The target is a profilin superfamily protein from Hexamita inflata, possibly a single domain of it.

Target sequence: MISTGYAIMTIEEQKCNILTQNNIKFDEQNLLKLLVTREQAITIGMKINDQRYEVYQYEKKDGELQIQGRTQSMESGFAVVVIDKHLAITYYDYPLLAPSCIKWVKEQLIQVMKK

Starting antibody Fv, numbered sequentially along each chain: VH: EVQLVESGGGLIQPGGSLRLSCVVSGFTVSKYAMSWIRQAPGKGLEWVSVIDKNGNTYYADSVKGRFTISRDSSQNTLYLQMNSLRAEDTAVYYCARESFSIDAWGQGTLVTVSS VL: DIQMTQSPSPLSASVGDRVTITCQASQDIFMYLNWYQQKPGKAPKLLIHDASNLAAGVPSRFSGSGSGTDFTFTISSLQPEDIATYYCQQIYDMPSTFGGGTKVEIK

Folding the sequences together gives this model.
């Protein structure tokens, strides 16, 4: 496991159906609002384990949405990966870095999608 | 007030060993990722090593197997044990509180490796 | 390792000039790039984190922009106290790496 904590879920009719959750707490309504537009994601940010993460990147490419950001203190980062109706959310404390954590959580997401 | 004070640098022959110390005040060393960054005379900055708040350690390839980062929470001190020193290890060594940015640096201690 | 290439180096300019320093990453690092100022004999000082966010207490004449592989650091009006070497740093992937530095001098 190459993250501090993560969750994998499906999104159906504005509802999160949690499939896996490990060492992470988040507000599902915050997460759903994060997915609407880039401007809204940057404005609202993401709260994970009672810490606010600012959104620094929102990119949709090849049928995949990636959202990335960090806490103001710069001690923790987060990422959200959405493919079709499957979503993974992770956070990672320094010195864990974005590419390893995103790659790992995306591999977990793809494994779940093959069911 | 955050302070980081390095010591233990000096002149050593190739193949020798030194232990650098960094006494920290204004925060608890074990509650943050702590790092060593070096700068060869007249050259740029090079990241050397980090220890995270869980005690996991990471090293640059150029020092892996020769250097060991550690800390002592009771003395609020970060260490760098440097073994099998080479001429290319000659640098000012900075202690730093590291996150996704480096907001607190010591003043550095010079290590010179020369025959 | 992600290679960071800075230019120009060195750079000479007059007081009041707009100074522009660029940093290029060998791969996409998104916005995970910091800028530091180092004066002679001193430790580096964080100026900008995550490409464009000024650190606390940093004068507004300093700014940063860019994402992906190409980043720009700007001093809008060079002051005598800005004589220093400036470094970019990627913090996207381990190991964290710095650019070679840009020494800014007054003509």
């Amino acid at each position: 496991m190459i993250s501090t904590g993560y969750a994998i879920m499906t999104i159906e009719e504005q509802k999160c159906n949690i499939l896996t959750q490990n060492n992470i707490k988040f507000d599902e309504q915050n997460l759903l609002k994060l997915l609407v537009t880039r401007e809204q994601a940057i404005t609202i940010g993401m709260k994970i384990n009672d810490q606010r993460y600012e959104v620094y990147q929102y990119e949709k490419k090849d049928g995949e949405l990636q959202i990335q950001g960090r806490t103001q203190s710069m001690e923790s980062g987060f990422a959200v990966v959405v493919i079709d109706k499957h979503l993974a959310i992770t956070y990672y404390d320094y010195p864990l870095l974005a590419p390893s954590c995103i790659k790992w959580v995306k591999e977990q997401l793809i494994q779940v999608m093959k069911k | 007030e955050v302070q980081l004070v390095e010591s233990g640098g000096g002149l050593i022959q190739p193949g020798g060993s030194l232990r650098l110390s960094c006494v920290v005040s204004g925060f608890t060393v074990s509650k943050y990722a702590m790092s060593w960054i070096r700068q060869a005379p007249g050259k740029g900055l090079e990241w050397v090593s980090v220890i995270d708040k869980n005690g996991n350690t990471y090293y640059a390839d150029s020092v892996k197997g020769r250097f060991t980062i550690s800390r002592d929470s009771s003395q609020n001190t970060l260490y760098l044990q440097m073994n099998s020193l080479r001429a290319e290890d000659t640098a000012v060594y900075y202690c730093a509180r590291e996150s996704f940015s480096i907001d607190a640096w010591g003043q550095g201690t010079l290590v010179t490796v020369s025959s | 390792d992600i290679q960071m290439t800075q230019s120009p180096s060195p750079l000479s300019a007059s007081v009041g000039d707009r100074v522009t320093i660029t940093c290029q990453a060998s791969q996409d690092i998104f916005m995970y790039l910091n800028w530091y100022q180092q004066k002679p004999g001193k430790a580096p000082k964080l100026l900008i984190h995550d490409a464009s966010n000024l650190a606390a207490g940093v004068p507004s004449r300093f700014s940063g922009s860019g994402s992906g592989t190409d980043f720009t650091f700007t001093i809008s009006s060079l002051q005598p106290e800005d004589i220093a070497t400036y470094y970019c740093q990627q913090i996207y992937d381990m190991p964290s790496t710095f650019g070679g530095g840009t020494k800014v001098e007054i003509k």

All structures and effects described here come from computational prediction, and none has been measured.

## Variant 1: VH 32 and 100

We begin with VH Y32→H and VH F100→W (residues without a VH or VL label belong to the target). The tyrosine, in CDR-H1, rests against E75. The phenylalanine, in CDR-H3, sits among R70, M74, E75, S76, Y92, Y94 and L97, and makes a backbone-to-backbone hydrogen bond with M74.

Placed in the starting design, our initial baseline, the pair is predicted to shift binding unfavorably, and is dropped. VH H32 hydrogen-bonds to E75, and VH W100 keeps the old contacts and reaches G77, while VL D50 loses Y56. The indole may be too bulky here, though either mutation could be responsible.

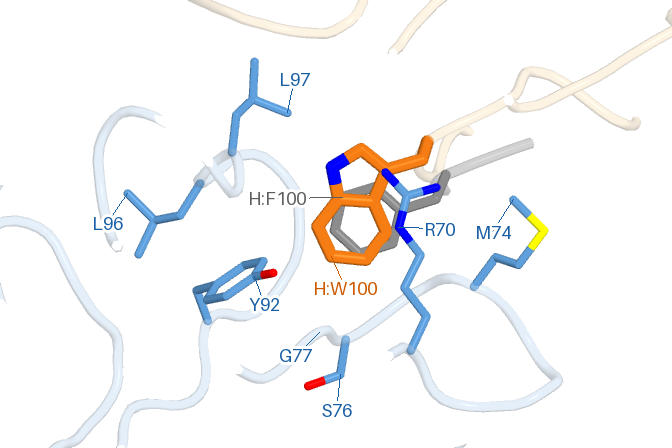
VH F100→W near R70, M74, Y92 and L97, with the old side chain gray, the new one orange and target residues blue. Only one of the repeated predictions is pictured each time, with dashes for its possible hydrogen bonds; the text counts only contacts that most of the models share.

## Variant 2: VH 100

VH F100→Y alone adds a hydroxyl to the ring lying between R70, M74 and Y94.

With it in place, the binder is expected to bind about as well as before, so the baseline stands. The tyrosine hydrogen-bonds to the backbone of D93, Y94 and L96, but no longer touches L97, and VL I91 loses Y94. The site evidently accepts a polar group, but the new bonds may only repay the lost packing and the cost of desolvating the hydroxyl.

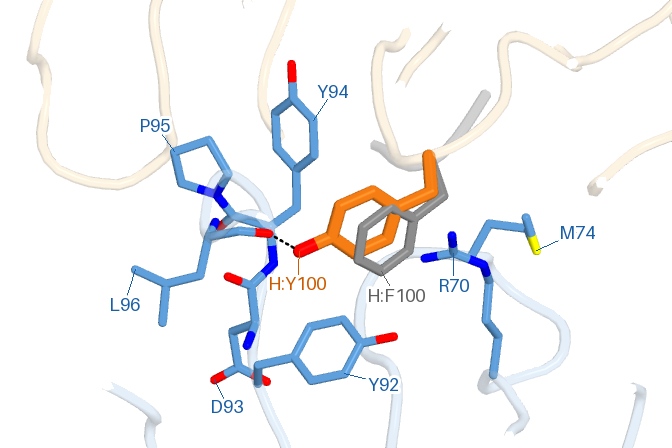
VH F100→Y with R70, M74 and the stretch from Y92 to L96.

## Variant 3: VL 49

VL H49→Y replaces a framework residue that leans on M74.

Swapped into the baseline, it does not appreciably alter predicted binding and is not kept. The tyrosine also lies against M74. VL D50 gains a hydrogen bond to Y56, while VH Y32 loses E75. Either ring seems to cover the methionine adequately.

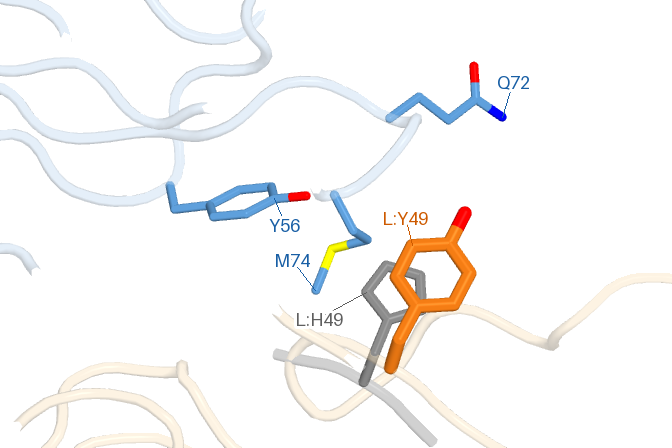
VL H49→Y beside Y56, Q72 and M74.

## Variant 4: VH 99 and 100

Next come VH S99→G and VH F100→H, adjacent in CDR-H3. The serine touches M74 and E75 and hydrogen-bonds to the M74 backbone; the phenylalanine still occupies the site bordered by R70, Y92 and Y94.

Together they produce a large favorable shift in predicted binding, and this becomes the baseline. VH G99 only grazes the target. VH H100 keeps the backbone bond to M74, nestles against R70, S76, Y92 and Y94, and hydrogen-bonds to R70 and the L96 backbone. Elsewhere VH K53 reaches D93, VH S101 reaches M74 and VL Y32 moves from R70 toward P99, while VH E98 loses its hydrogen bond to Y94.

An imidazole can both donate and accept, which suits a site offering an arginine and backbone carbonyls, and glycine may let the loop seat it better. We cannot divide the credit between them.

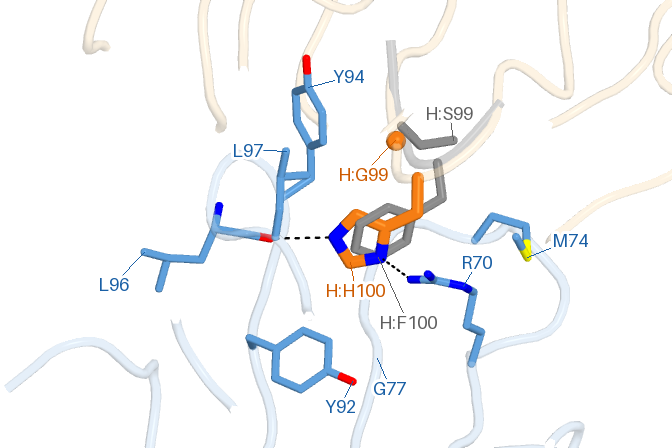
VH S99→G and F100→H among R70, M74, Y92, Y94 and L96.

## Variant 5: VH 101

VH S101→A removes the hydroxyl from a residue that now touches M74.

With alanine in place, the binder is predicted to bind better, and the mutation joins the baseline. The contact is still with M74, so no new partner explains the gain. Probably a methyl group is a better neighbor for methionine than a hydroxyl with no target hydrogen bond to make.

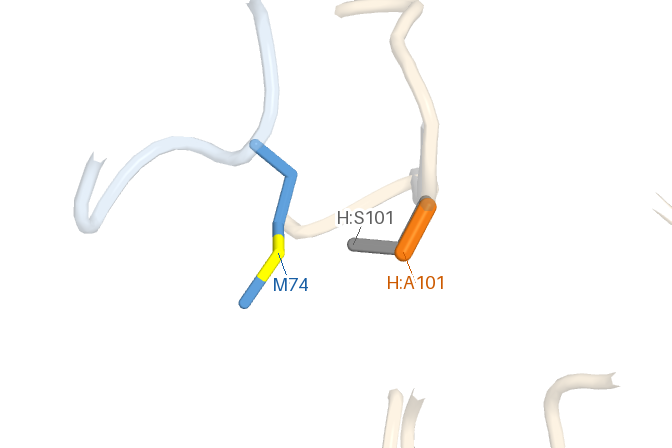
VH S101→A next to M74.

## Variant 6: VH 33

VH A33→P alters a CDR-H1 residue that sits against Y94.

The swap leaves modelled binding essentially unchanged, and alanine stays. Proline retains Y94 and adds E75, and VH R97 gains a hydrogen bond to S73. There appears to be room for the ring, but the extra contacts bring no evident benefit.

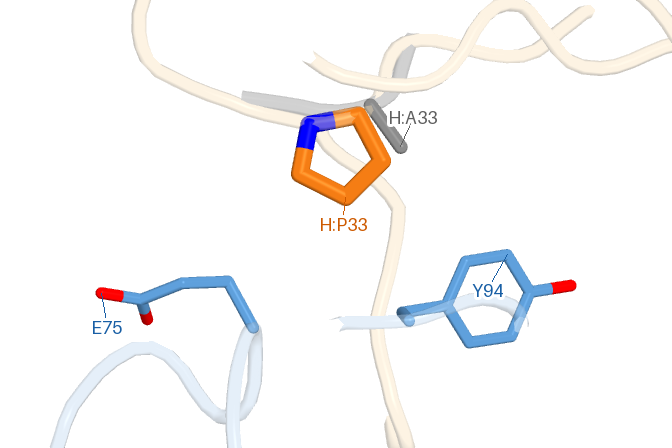
VH A33→P with E75 and Y94.

## Variant 7: VL 91

VL I91→N puts an amide in CDR-L3 where the isoleucine only brushes R70 and L97.

In the baseline, this shifts predicted binding sharply for the worse, and it is discarded. The asparagine makes just glancing contact with Y94 and L97, but its neighbors rearrange. VH H100 loses Y94 and its bond to the L96 backbone, instead bonding to the Y92 backbone and touching L97, while VL M94 loses L97. I suspect the isoleucine is a hydrophobic support for the histidine, and matters more than its own target contacts suggest.

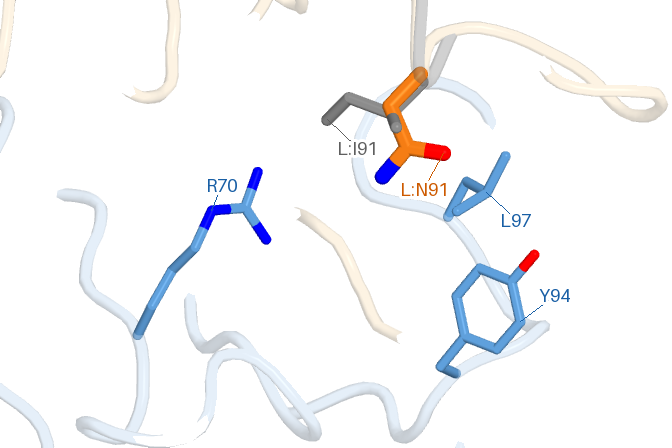
VL I91→N near R70, Y94 and L97.

## Variant 8: VH 99

VH G99→T introduces a branched side chain where glycine skims M74, E75 and Y94.

With threonine there, the binder is expected to bind far worse, so we keep glycine. The prediction gives no reliable arrangement of the complex, leaving no contacts to interpret. A β-branched residue may crowd the target or disfavor the backbone conformation this loop needs.

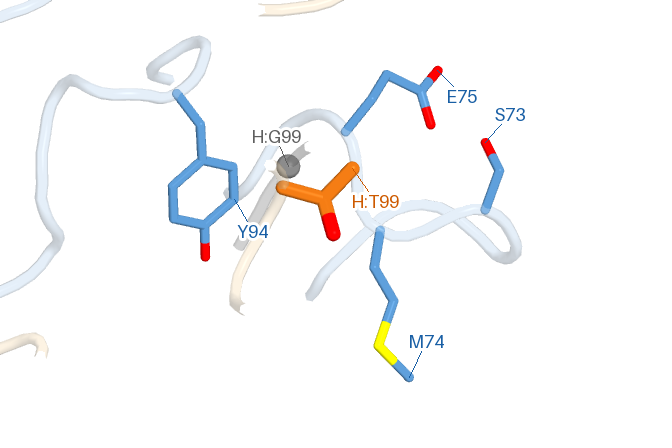
VH G99→T with S73, M74, E75 and Y94.

## Variant 9: VH 99 and 100, VL 53

This variant combines VH G99→S, VH H100→L and VL N53→K. The glycine hardly meets the target, the histidine bonds to R70 and the M74 and L96 backbones, and the CDR-L2 asparagine rests on Y56.

Swapped in together, they severely impair predicted binding and are not retained. VH S99 makes only faint contact. VH L100 keeps the M74 backbone bond and touches R70 and M74, but lacks the histidine's side-chain hydrogen bonds and its contacts with S76, Y92 and Y94. VL K53 forms a salt bridge with E54. Losing the histidine's network is a likely cause, though the other mutations may contribute.

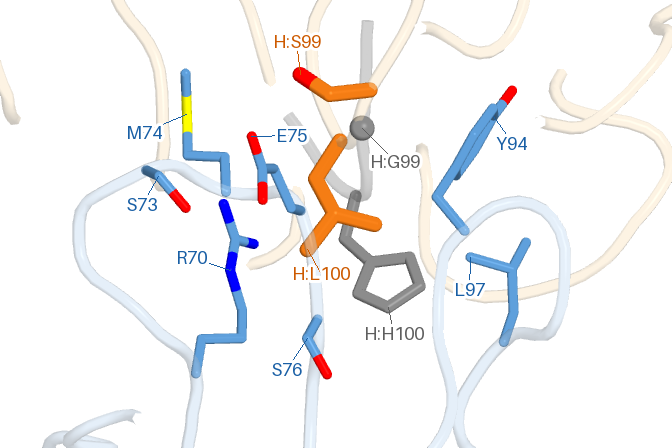
VH G99→S and H100→L near R70, M74, S76 and Y94.

## Variant 10: VH 100 and VL 32

Here VH H100→T accompanies VL Y32→L. The histidine reaches from R70 to L96, while the CDR-L1 tyrosine hydrogen-bonds to Q68 and lies against A98 and P99.

The pair moves computed binding strongly in the unfavorable direction, and the baseline holds. The Fv docks differently, with VH T100 contacting only M74, whose backbone it hydrogen-bonds, and VL L32 touching R70. The salt bridge from VH K53 to D93 is lost as well. Removing both rings probably takes away anchors that set the orientation.

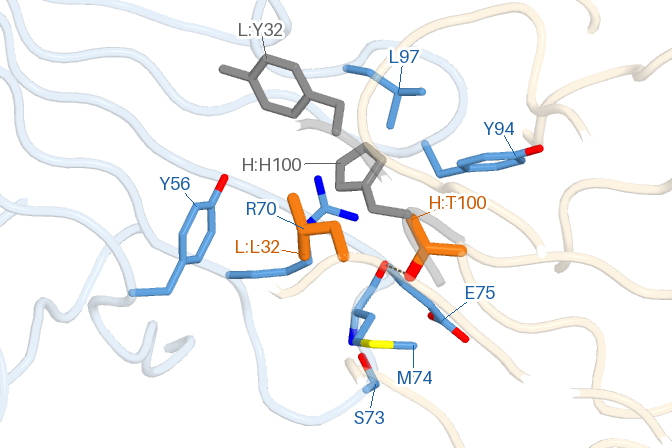
VH H100→T and VL Y32→L with Y56, R70, M74 and Y94.

## Variant 11: VH 33 and 100, VL 32

Now we take VH A33→V, VH H100→L and VL Y32→F. The alanine touches Y94, the histidine bonds to R70 and the L96 backbone, and the tyrosine bonds to Q68.

Carrying all three, the binder is predicted to bind much worse, and they are set aside. Again the Fv repositions. VH V33 still meets Y94, but VH L100 ends up by S73, and VL F32 lies against Y56, R70 and M74. Neither of the latter two can make side-chain hydrogen bonds, which suggests that hydrophobic bulk does not hold this arrangement, although no mutation is isolated.

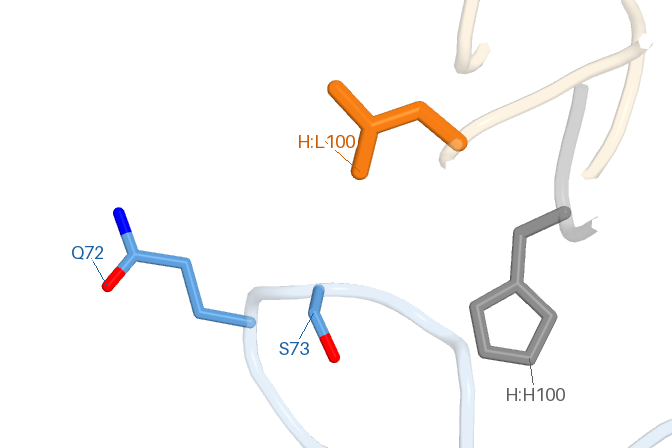
VH H100→L near Q72 and S73, with the old binder superposed on the new pose.

## Variant 12: VL 32 and 49

VL Y32→I is paired with VL H49→W. The tyrosine spans Q68, A98 and P99, and the histidine now touches both Y56 and M74.

This swap greatly impairs predicted binding and is also left out. No trustworthy docking emerges, so contacts cannot tell us why. Isoleucine cannot bond to Q68, and tryptophan may be too large at VL 49, even though tyrosine was tolerated there earlier.

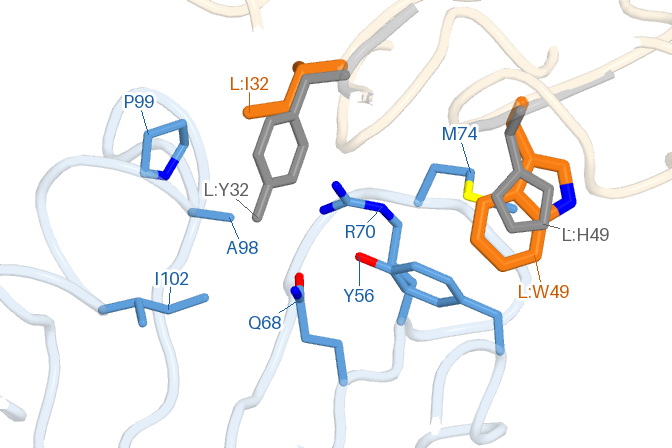
VL Y32→I and H49→W near Y56, Q68, M74 and P99, with the variant superposed on the baseline's pose.

## Variant 13: VL 32, 50 and 94

The mutations are VL Y32→L, VL D50→I and VL M94→F. The tyrosine bonds to Q68, the aspartate touches Y56 and forms a salt bridge with R70, and the methionine lies against Y94 and L97.

Placed in the baseline, they cause a large unfavorable shift in predicted binding, so none is kept. The Fv settles in another position, with VL L32 against Y56 and R70, VL I50 against M74 and VL F94 against P95. VH H100 loses S76 and Y92. Replacing the partners of both Q68 and R70 with hydrocarbon probably removes interactions that keep the surfaces in register.

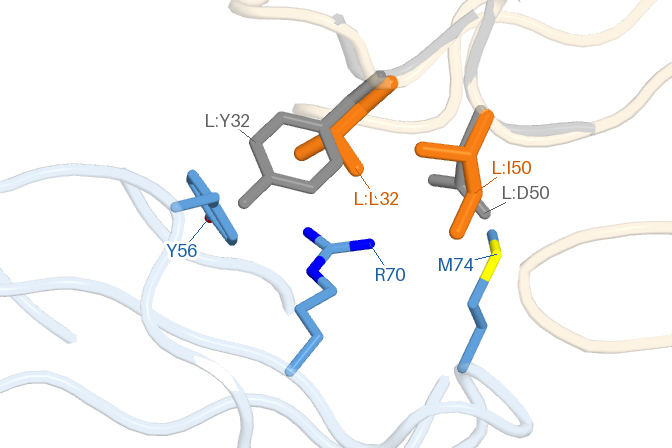
VL Y32→L and D50→I with Y56, R70 and M74, showing the old binder superposed on the new pose.

## Variant 14: VH 103, VL 31 and 53

This set is VH D103→L, VL M31→F and VL N53→Y. The CDR-H3 aspartate touches S73, the CDR-L1 methionine is only loosely near Y56, Q57 and Q68, and the asparagine rests on Y56.

With these in place, the binder is expected to bind better, and all three enter the baseline. VH L103 covers M74 as well as S73, VL F31 lies against Q57 and Q68, and VL Y53 keeps Y56 while hydrogen-bonding to its backbone. VH E98 regains its bond to Y94, though VL D50 loses Y56. The larger nonpolar surfaces seem to fill out the rim while sparing the polar center, but their separate contributions are unknown.

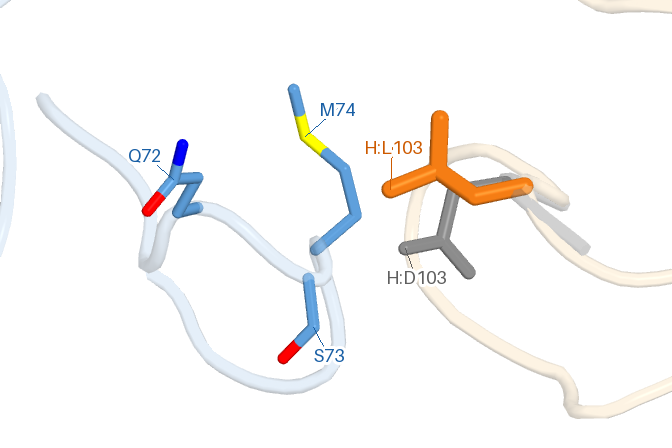
VH D103→L beside Q72, S73 and M74.

## Variant 15: VH 97, VL 53 and 91

Next are VH R97→G, VL Y53→L and VL I91→L. The arginine grazes S73, the tyrosine bonds to the Y56 backbone, and the isoleucine lightly contacts R70 and L97.

Swapped into the baseline, they impair predicted binding and are not adopted. VH G97 has no consistent target contact, VL L53 touches Y56 without the hydrogen bond, and VL L91 remains marginal. VH A33 also loses Y94, and VL F31 loses Q68. The missing bond may matter, as may changed support for CDR-H3.

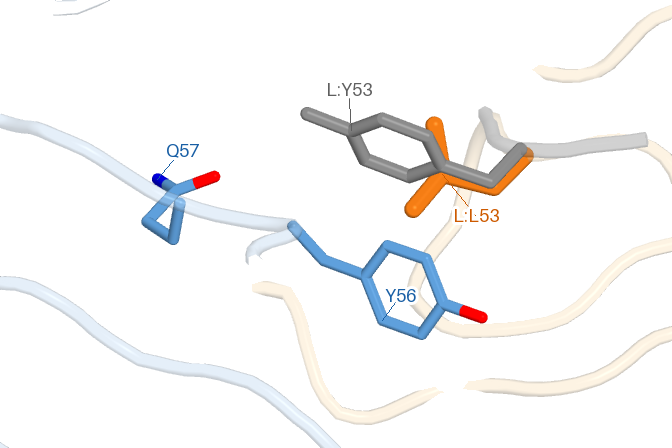
VL Y53→L with Y56 and Q57.

## Variant 16: VL 50, 53 and 92

Here the mutations are VL D50→G, VL Y53→L and VL Y92→V. The aspartate pairs with R70, VL Y53 bonds to the Y56 backbone, and VL Y92 rests on P99.

Together they shift predicted binding unfavorably, leaving the baseline unchanged. VL L53 and VL V92 still touch Y56 and P99, respectively, but the salt bridge and the Y56 backbone bond are gone. VH H100 also loses its bonds to R70 and L96, turning to the Y92 backbone. The aspartate may hold R70 in position for the histidine, though this variant does not test that alone.

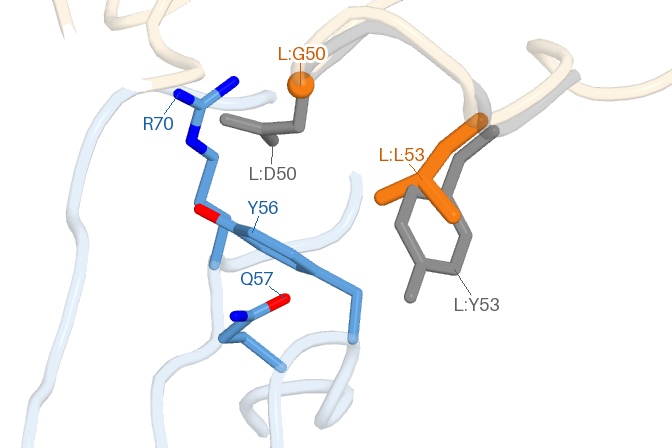
VL D50→G and Y53→L near Y56, Q57 and R70.

## The resulting design

The best design is variant 14, which carries VH S99→G, F100→H, S101→A and D103→L, with VL M31→F and N53→Y. It is predicted to bind far better than the start, with a confidently modelled interface.

Final sequence: VH: EVQLVESGGGLIQPGGSLRLSCVVSGFTVSKYAMSWIRQAPGKGLEWVSVIDKNGNTYYADSVKGRFTISRDSSQNTLYLQMNSLRAEDTAVYYCAREGHAILAWGQGTLVTVSS VL: DIQMTQSPSPLSASVGDRVTITCQASQDIFFYLNWYQQKPGKAPKLLIHDASYLAAGVPSRFSGSGSGTDFTFTISSLQPEDIATYYCQQIYDMPSTFGGGTKVEIK

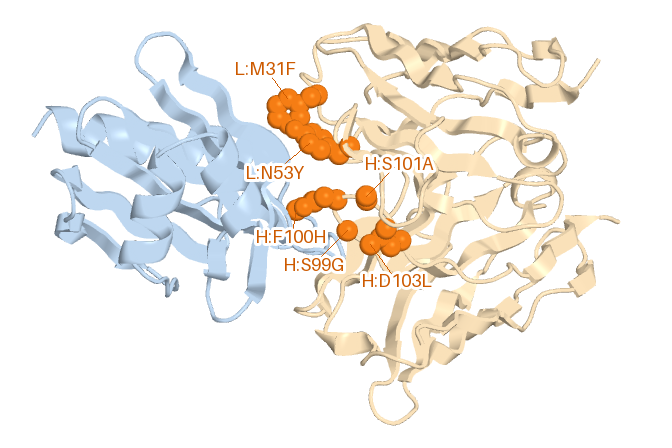
The whole final complex, with the target pale blue, the binder pale orange and side chains that differ from the start as orange spheres.

## What this target wants

The predictions favor a polar center around R70: histidine at VH 100, bonding to R70 and the M74 and L96 backbones, glycine just before it, and aspartate at VL 50 for the salt bridge. They favor keeping isoleucine at VL 91, apparently as support, and tyrosine at VL 32 to bridge Q68 and P99. Every variant replacing that tyrosine fares much worse, although each also carries other mutations.

Around this center, M74 appears to prefer nonpolar neighbors, most clearly alanine at VH 101 and perhaps leucine at VH 103. Aromatics at VL 31 and VL 53, favored as a group with that leucine, cover Q57, Q68 and Y56. VH A33, V50 and E98 meet Y94, VH D52 and Y58 meet P95, and VH K53 pairs with D93.

The predictions argue against threonine at VH 99 and asparagine at VL 91 and, from combined mutations, against giving up the ring at VH 100 or the acid at VL 50. Extra contacts alone, as with tyrosine at VH 100 or proline at VH 33, bring no predicted gain.